User: The target is a muconolactone isomerase domain-containing protein from Phaeodactylibacter, and the design is an 87-residue minibinder.

Target: MIEFDLPQTFDEEFMALIPKQRYIINTMLADGRVKAYSLSMDRSKLWAIMTGTSEFEVMENIAQLPLSEYMSPNISELMFHNTSDAVMQFSLN

Starting design: SFNLSKFVRRFLEVTKEILEEEGYDLELSDELLEKMEKVFKKPYEEAKEEFVEGILKEIGAEGNEELREMIKMWFEDAYIFMEPVLN

A model of the two together, with the target as the first chain:
Amino acid sequence: MIEFDLPQTFDEEFMALIPKQRYIINTMLADGRVKAYSLSMDRSKLWAIMTGTSEFEVMENIAQLPLSEYMSPNISELMFHNTSDAVMQFSLN
Amino acid sequence: SFNLSKFVRRFLEVTKEILEEEGYDLELSDELLEKMEKVFKKPYEEAKEEFVEGILKEIGAEGNEELREMIKMWFEDAYIFMEPVLN
């Protein structure tokens, strides 16, 4: 789990980079490096569930995000992650 | 304060970069920049429609529905952060 602190104000460069951020995030969703991402209603926080073989690999993938210099990541390693979609999509025996 | 002309130029530059990765060339003329500055002053639904269709027309991809949805998403995501400064 990564919690990103977003800046209090958004300049022109930040807002212009949003499409590229989305494009790169969609690539990571497709290849499984990202499992979920969410924006708070007040736009102060962004959360992601990311996969990786090490914290270093996760940090390298965070650095690929065009907005990484505007965001402060706080990384929490998860013992497990469960979602309602995963439960509903699988017929548990 | 927010500078619309600066935002529009950068947003189009970033859009061009992504479109090049998708195999399309967007030419950034002064005419396109001026047009898009007017587009971003319009109400959300009009601005979105005109941006998406305007970009597709410039690159000759009006029939590409997958690309249309991608461009729409780029506008929608940026608007979440722009709305407070546009109103």

How does the design sit on the target?

Expert: All structures and effects described here come from computation, not measurement. The binder's first and fourth helices lie against a helical stretch of the target. Binder F2 and F7 pack on target E12 and M15, while binder I18, E22 and M70 gather around target Y23. Binder F81 reaches a mostly nonpolar patch of target L6, F10, F14, M15, I18, L39 and R43. Binder R10, E17 and D77 form salt bridges with target E13, K20 and R22, respectively.

User: What happens with F to H at position 7 and V to Y at position 14?

Expert: This variant is predicted to bind worse. H7 keeps the phenylalanine's contacts with target E12, M15 and A16, and Y14 adds a hydrogen bond to target E13. However, binder F11 and I18 lose some packing. A more polar ring at 7 or extra bulk at 14 could be responsible, and the two cannot be separated here.

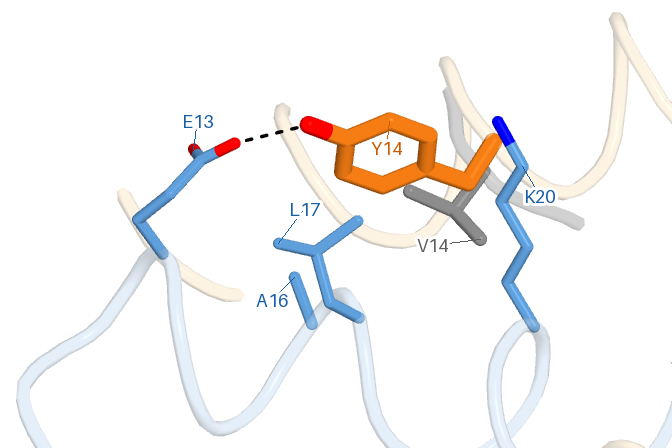
V to Y at position 14 near target E13, A16, L17 and K20, with the old side chain gray, the new one orange and target residues blue. Here and below, any dashes link polar atoms that lie close in one sampled model; the discussion ignores those that don't recur across predictions.

User: What about F to D at position 7?

Expert: The predicted effect is strongly negative, and no reliable bound arrangement emerges. The ring that covered target E12, M15 and A16 gives way to a short, charged group, which probably packs poorly and may repel the nearby acidic residues.

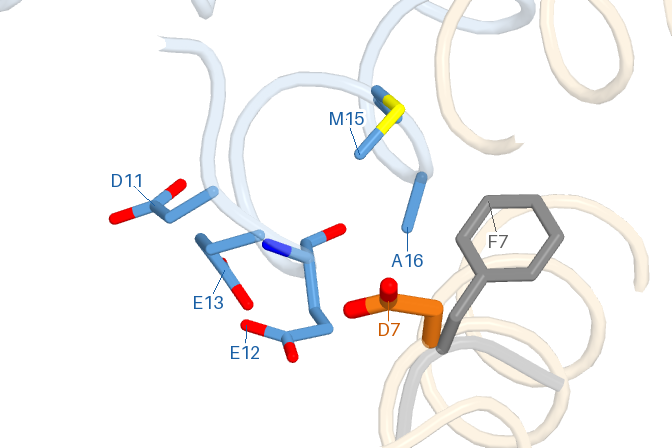
F to D at position 7, laid onto the earlier design's pose, with target D11, E12, E13, M15 and A16.

User: And E to G at position 22?

Expert: The edit is predicted to be tolerated, with essentially no change. E22, in the binder's first helix, packs against target Y23 and hydrogen bonds to it. Glycine does neither, so these contacts appear dispensable. The parent sequence keeps E22.

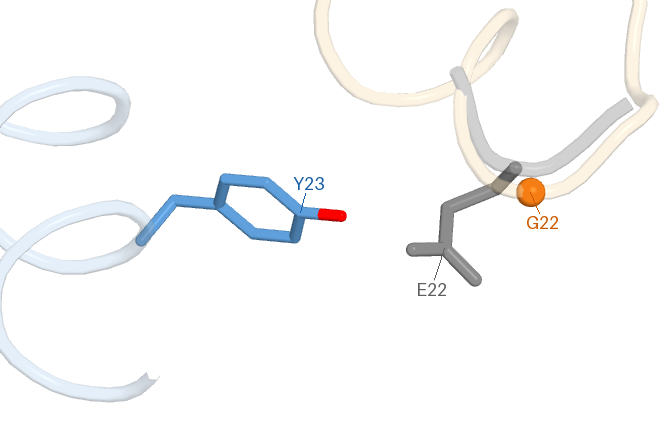
E to G at position 22 beside target Y23.

User: How does M to N at position 70 fare?

Expert: It is predicted to bind about as well as the parent sequence, which stays as it is. M70 rests on target Y23 from the fourth helix, whereas the shorter, polar asparagine makes no lasting contact. This packing also seems to contribute little.

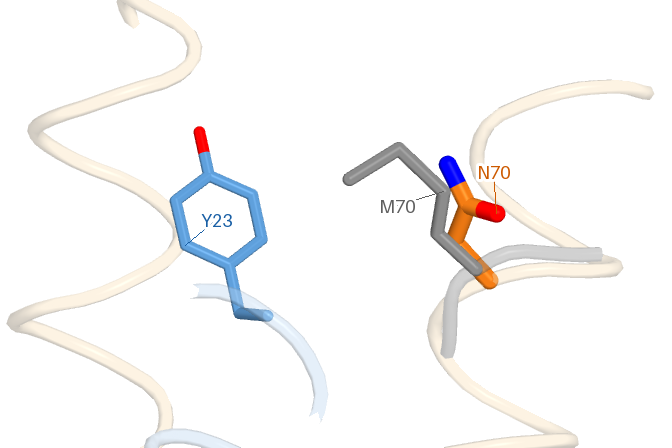
M to N at position 70 beside target Y23.

User: What does I to Y at position 18 do?

Expert: That edit is predicted to be damaging. The binder's I18 fits against target P19, K20 and Y23, but tyrosine finds no stable contact. Binder E17 also loses its salt bridge to target K20, and binder E22 leaves target Y23. The larger ring probably fits badly and displaces this end of the helix.

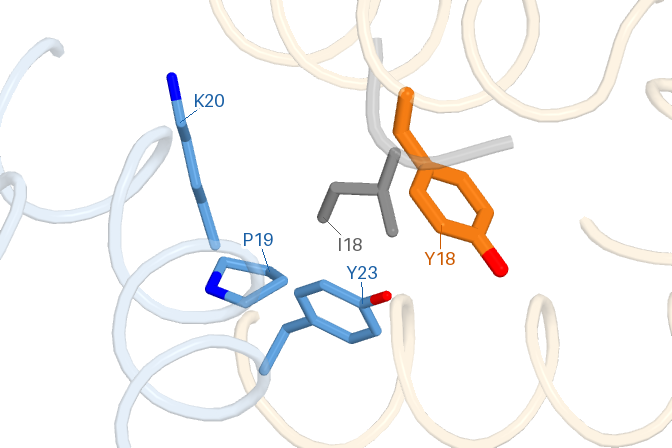
I to Y at binder position 18 with target P19, K20 and Y23.

User: And F to V at position 7?

Expert: The variant is predicted to bind worse. Valine still touches target E12 but misses M15 and A16, and binder F81 loses its hold on target M15 too. Being nonpolar is apparently insufficient here without the reach to cover that surface.

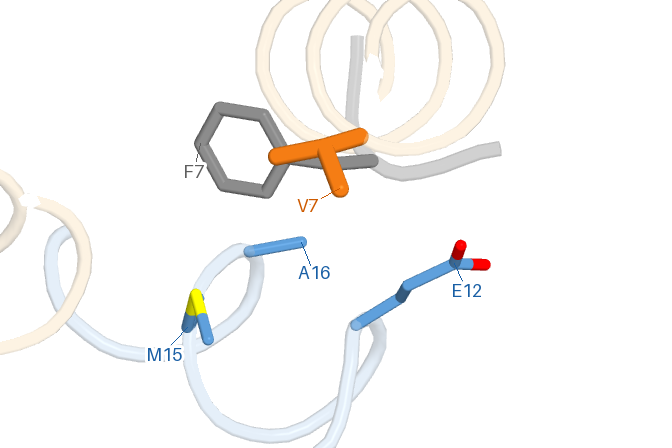
F to V at position 7 with target E12, M15 and A16.

User: What about E to D at position 22 together with F to V at position 81?

Expert: Together, their predicted effect is negative. D22 only grazes target Y23. V81 retains target F10, M15 and I18 but loses L6, F14, L39 and R43. Since glycine at 22 is tolerated, an underfilled patch at 81 is the likelier cause, though neither edit is tested alone.

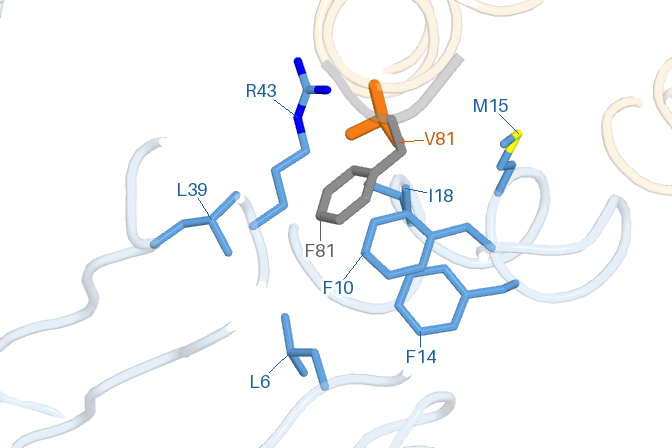
F to V at position 81 with target L6, F10, F14, M15, I18, L39 and R43.

User: How about F to L at position 2?

Expert: The predicted effect is neutral. From the binder's N-terminal loop, leucine packs on target E12 and M15 just as phenylalanine does, suggesting that an aromatic ring is not essential here. The parent sequence keeps F2.

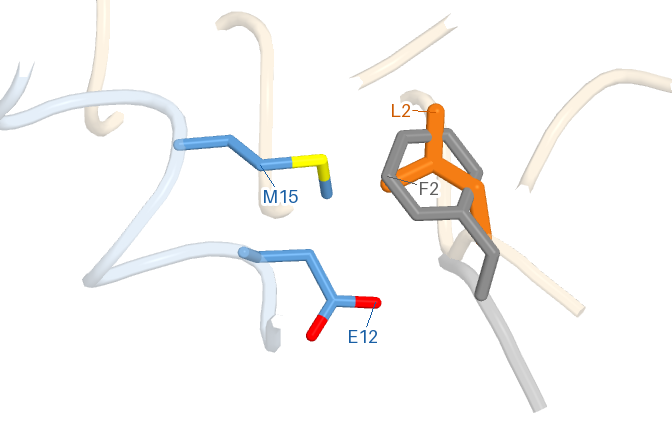
F to L at position 2 with target E12 and M15.

User: What follows from D to E at position 30 with M to V at position 82?

Expert: The pair is predicted to be advantageous, and this variant becomes the parent sequence. Position 30, in the second helix, has no lasting target contact with either residue. V82 packs on target M15, as methionine does. Binder R10 gains packing on target E13, while binder F81 and P84 lose target L6 and R43, respectively. These shifts do not clearly explain the gain, and neither edit can be credited alone.

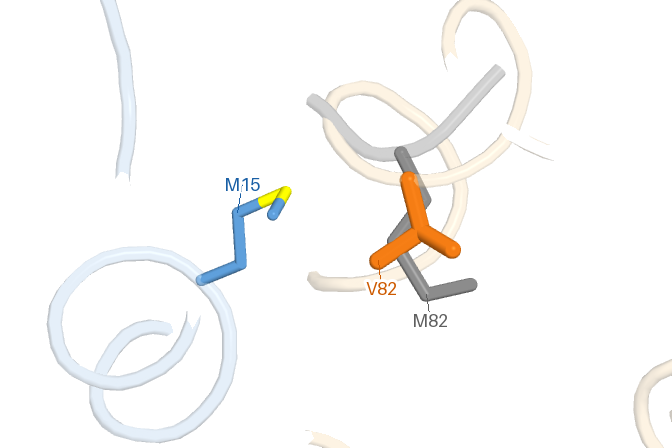
M to V at position 82 beside target M15.

User: And F to W at position 81?

Expert: This variant is predicted to bind better, so W81 joins the parent sequence. Tryptophan touches the same target residues as the phenylalanine it replaces: F10, F14, M15, I18, L39 and R43. Its broader ring system plausibly fills this largely hydrophobic patch more completely.

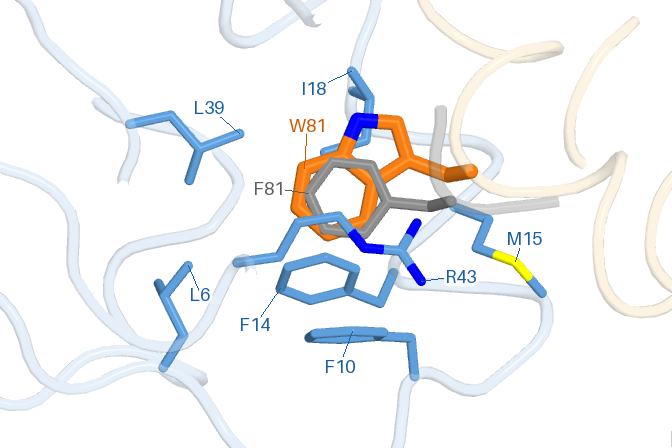
F to W at position 81 with target L6, F10, F14, M15, I18, L39 and R43.

User: What does E to R at position 22 do?

Expert: Its predicted effect is negative. Arginine barely reaches target Y23, and binder I18 and D77 lose target P19, while binder E21 loses target Y23. Because glycine is tolerated on an earlier parent sequence, the cost probably comes from arginine's bulk or charge rather than from the missing hydrogen bond.

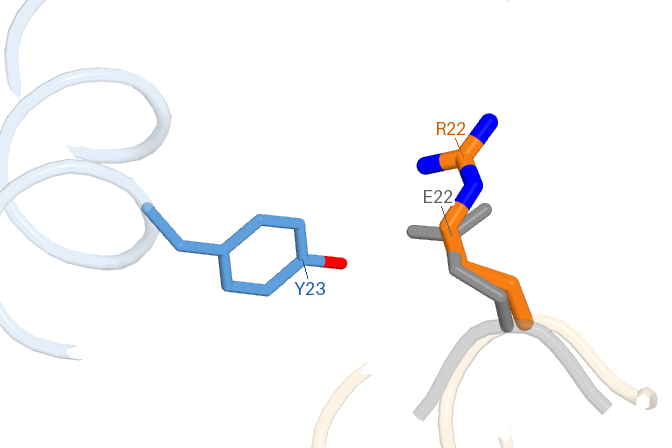
E to R at position 22 beside target Y23.

User: How does N to S at position 3 fare?

Expert: It is predicted to be tolerated, without any clear gain, so N3 stays. This loop residue hydrogen bonds to target E12 through the backbone, and serine keeps that bond, which likely explains why the side chain swap matters little.

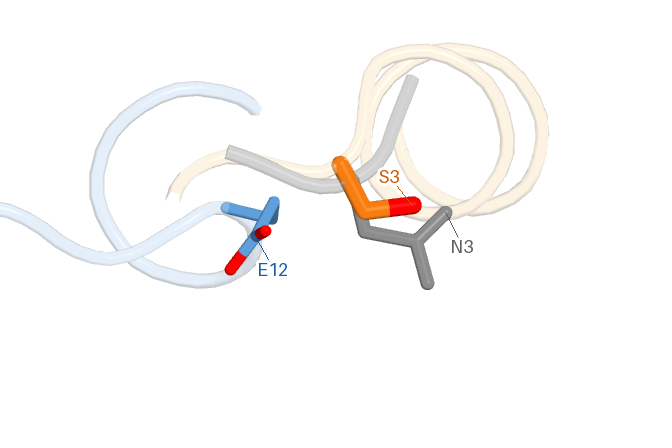
N to S at position 3 beside target E12.

User: What about F to L at position 7 with W to F at position 81?

Expert: The combination is predicted to bind much worse. L7 still touches target E12, M15 and A16, while F81 loses target M15 but keeps the rest of its patch. Undoing the advantageous tryptophan presumably accounts for some of the drop. Leucine may also cover less surface than a ring, but its share is not isolated.

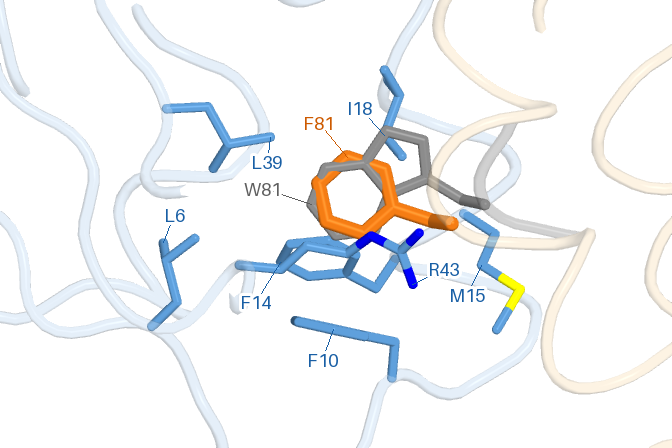
W to F at position 81 with target L6, F10, F14, M15, I18, L39 and R43.

User: And I to Y at position 80?

Expert: The predicted effect is neutral, and the edit is not carried forward. In the current parent sequence, I80 in the fourth helix packs on N93, the target's last residue. Tyrosine gives that up and only brushes target R43, so its added bulk seems to bring nothing useful.

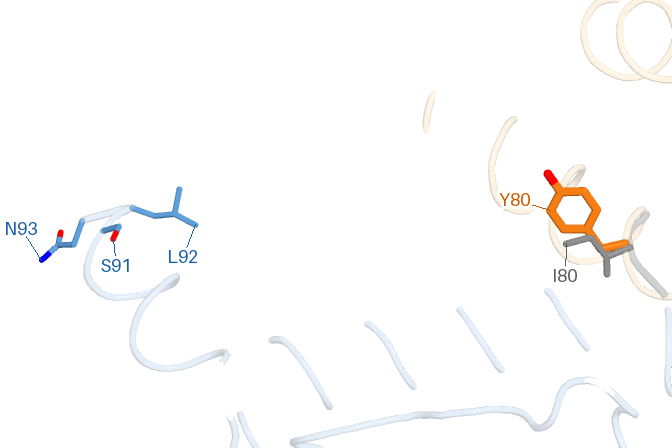
I to Y at position 80 with target S91, L92 and N93.

User: What happens with F to Q at position 2?

Expert: This is predicted to be highly damaging. Glutamine loses the packing on target E12 and M15, and the neighboring binder N3 loses its backbone hydrogen bond to target E12. Given that leucine alone is tolerated, a sizable hydrophobic side chain appears to hold this loop against the target.

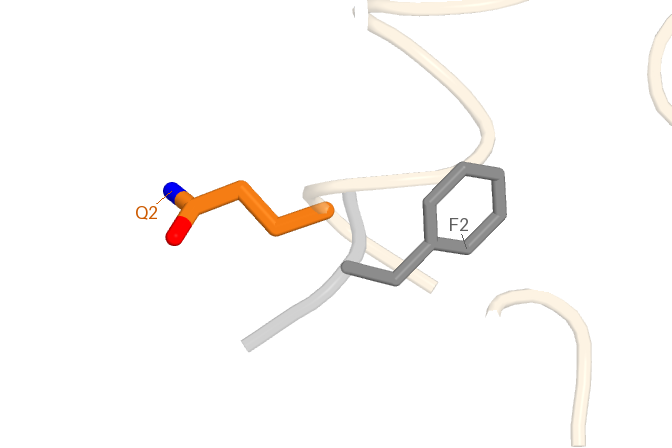
F to Q at position 2, with the old binder laid onto the new pose and no target residue close enough to be drawn.

User: How about F to L at position 2 with E to R at position 22?

Expert: Here the predicted effect is strongly negative. L2 keeps target E12 but loses M15. R22 does hydrogen bond to target Y23 and pack on it, yet binder I18 again loses target P19, and binder E21 loses target Y23. Arginine alone is already predicted to be damaging. Leucine, tolerated on an earlier parent sequence, may add to the cost in this setting.

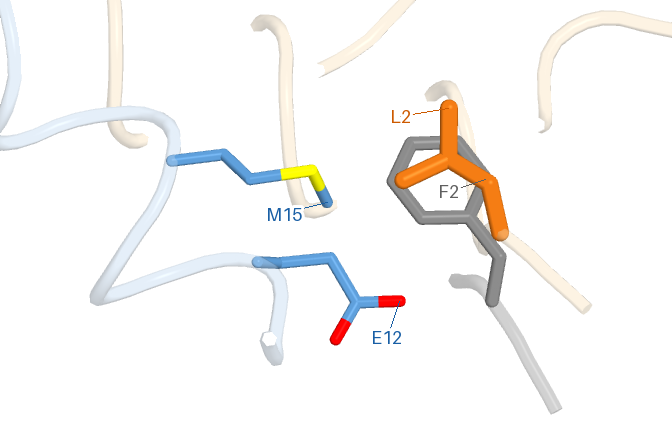
F to L at position 2 with target E12 and M15.

User: What does I to E at position 80 do?

Expert: The variant is predicted to bind better and becomes the parent sequence. Position 80 trades its packing on target N93 for a backbone hydrogen bond to target R43, a contact the starting design also has. A negative charge near that arginine may help, although no salt bridge is seen.

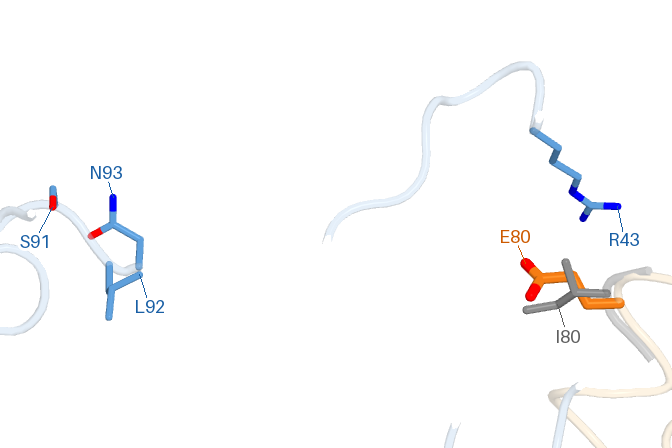
I to E at position 80 with target R43, S91, L92 and N93.

User: And F to K at position 7?

Expert: Lysine is predicted to be severely damaging, leaving no trustworthy model of the complex. Although target E12 is acidic, a positive charge apparently cannot replace the ring's packing on it and on target M15 and A16. As with aspartate, charge seems ill suited to this site.

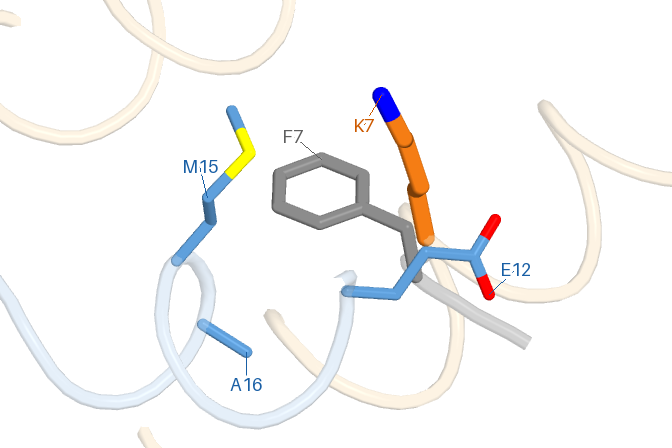
F to K at position 7 with target E12, M15 and A16.

User: Which design is best overall?

Expert: It carries D to E at position 30, I to E at position 80, F to W at position 81 and M to V at position 82. It is predicted to bind much better than the starting design, with a confidently modelled interface.

Final design: SFNLSKFVRRFLEVTKEILEEEGYDLELSEELLEKMEKVFKKPYEEAKEEFVEGILKEIGAEGNEELREMIKMWFEDAYEWVEPVLN

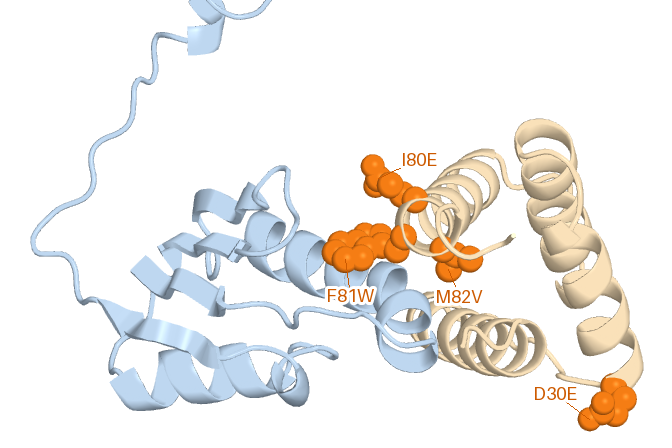
The whole final complex, with the target pale blue, the binder pale orange and side chains that differ from the start as orange spheres.

User: What does this target want from a binder?

Expert: The predictions favor hydrophobic packing along the target's helical face and the patch beside it. Binder position 81 does best with a large aromatic, tryptophan over phenylalanine, against target F10, F14, M15, I18, L39 and R43. Position 7 favors phenylalanine over target E12, M15 and A16. Position 2 needs a sizable nonpolar side chain, with phenylalanine the safer choice, and position 18 favors isoleucine over tyrosine against target P19, K20 and Y23.

At the edges, glutamate suits position 80 near target R43, while E30 and V82 are supported only as a pair. Serine at 3, glycine at 22 and asparagine at 70 are each tolerated. The predictions argue against charged or small side chains at 7, glutamine at 2, arginine at 22 and, probably, shrinking the ring at 81.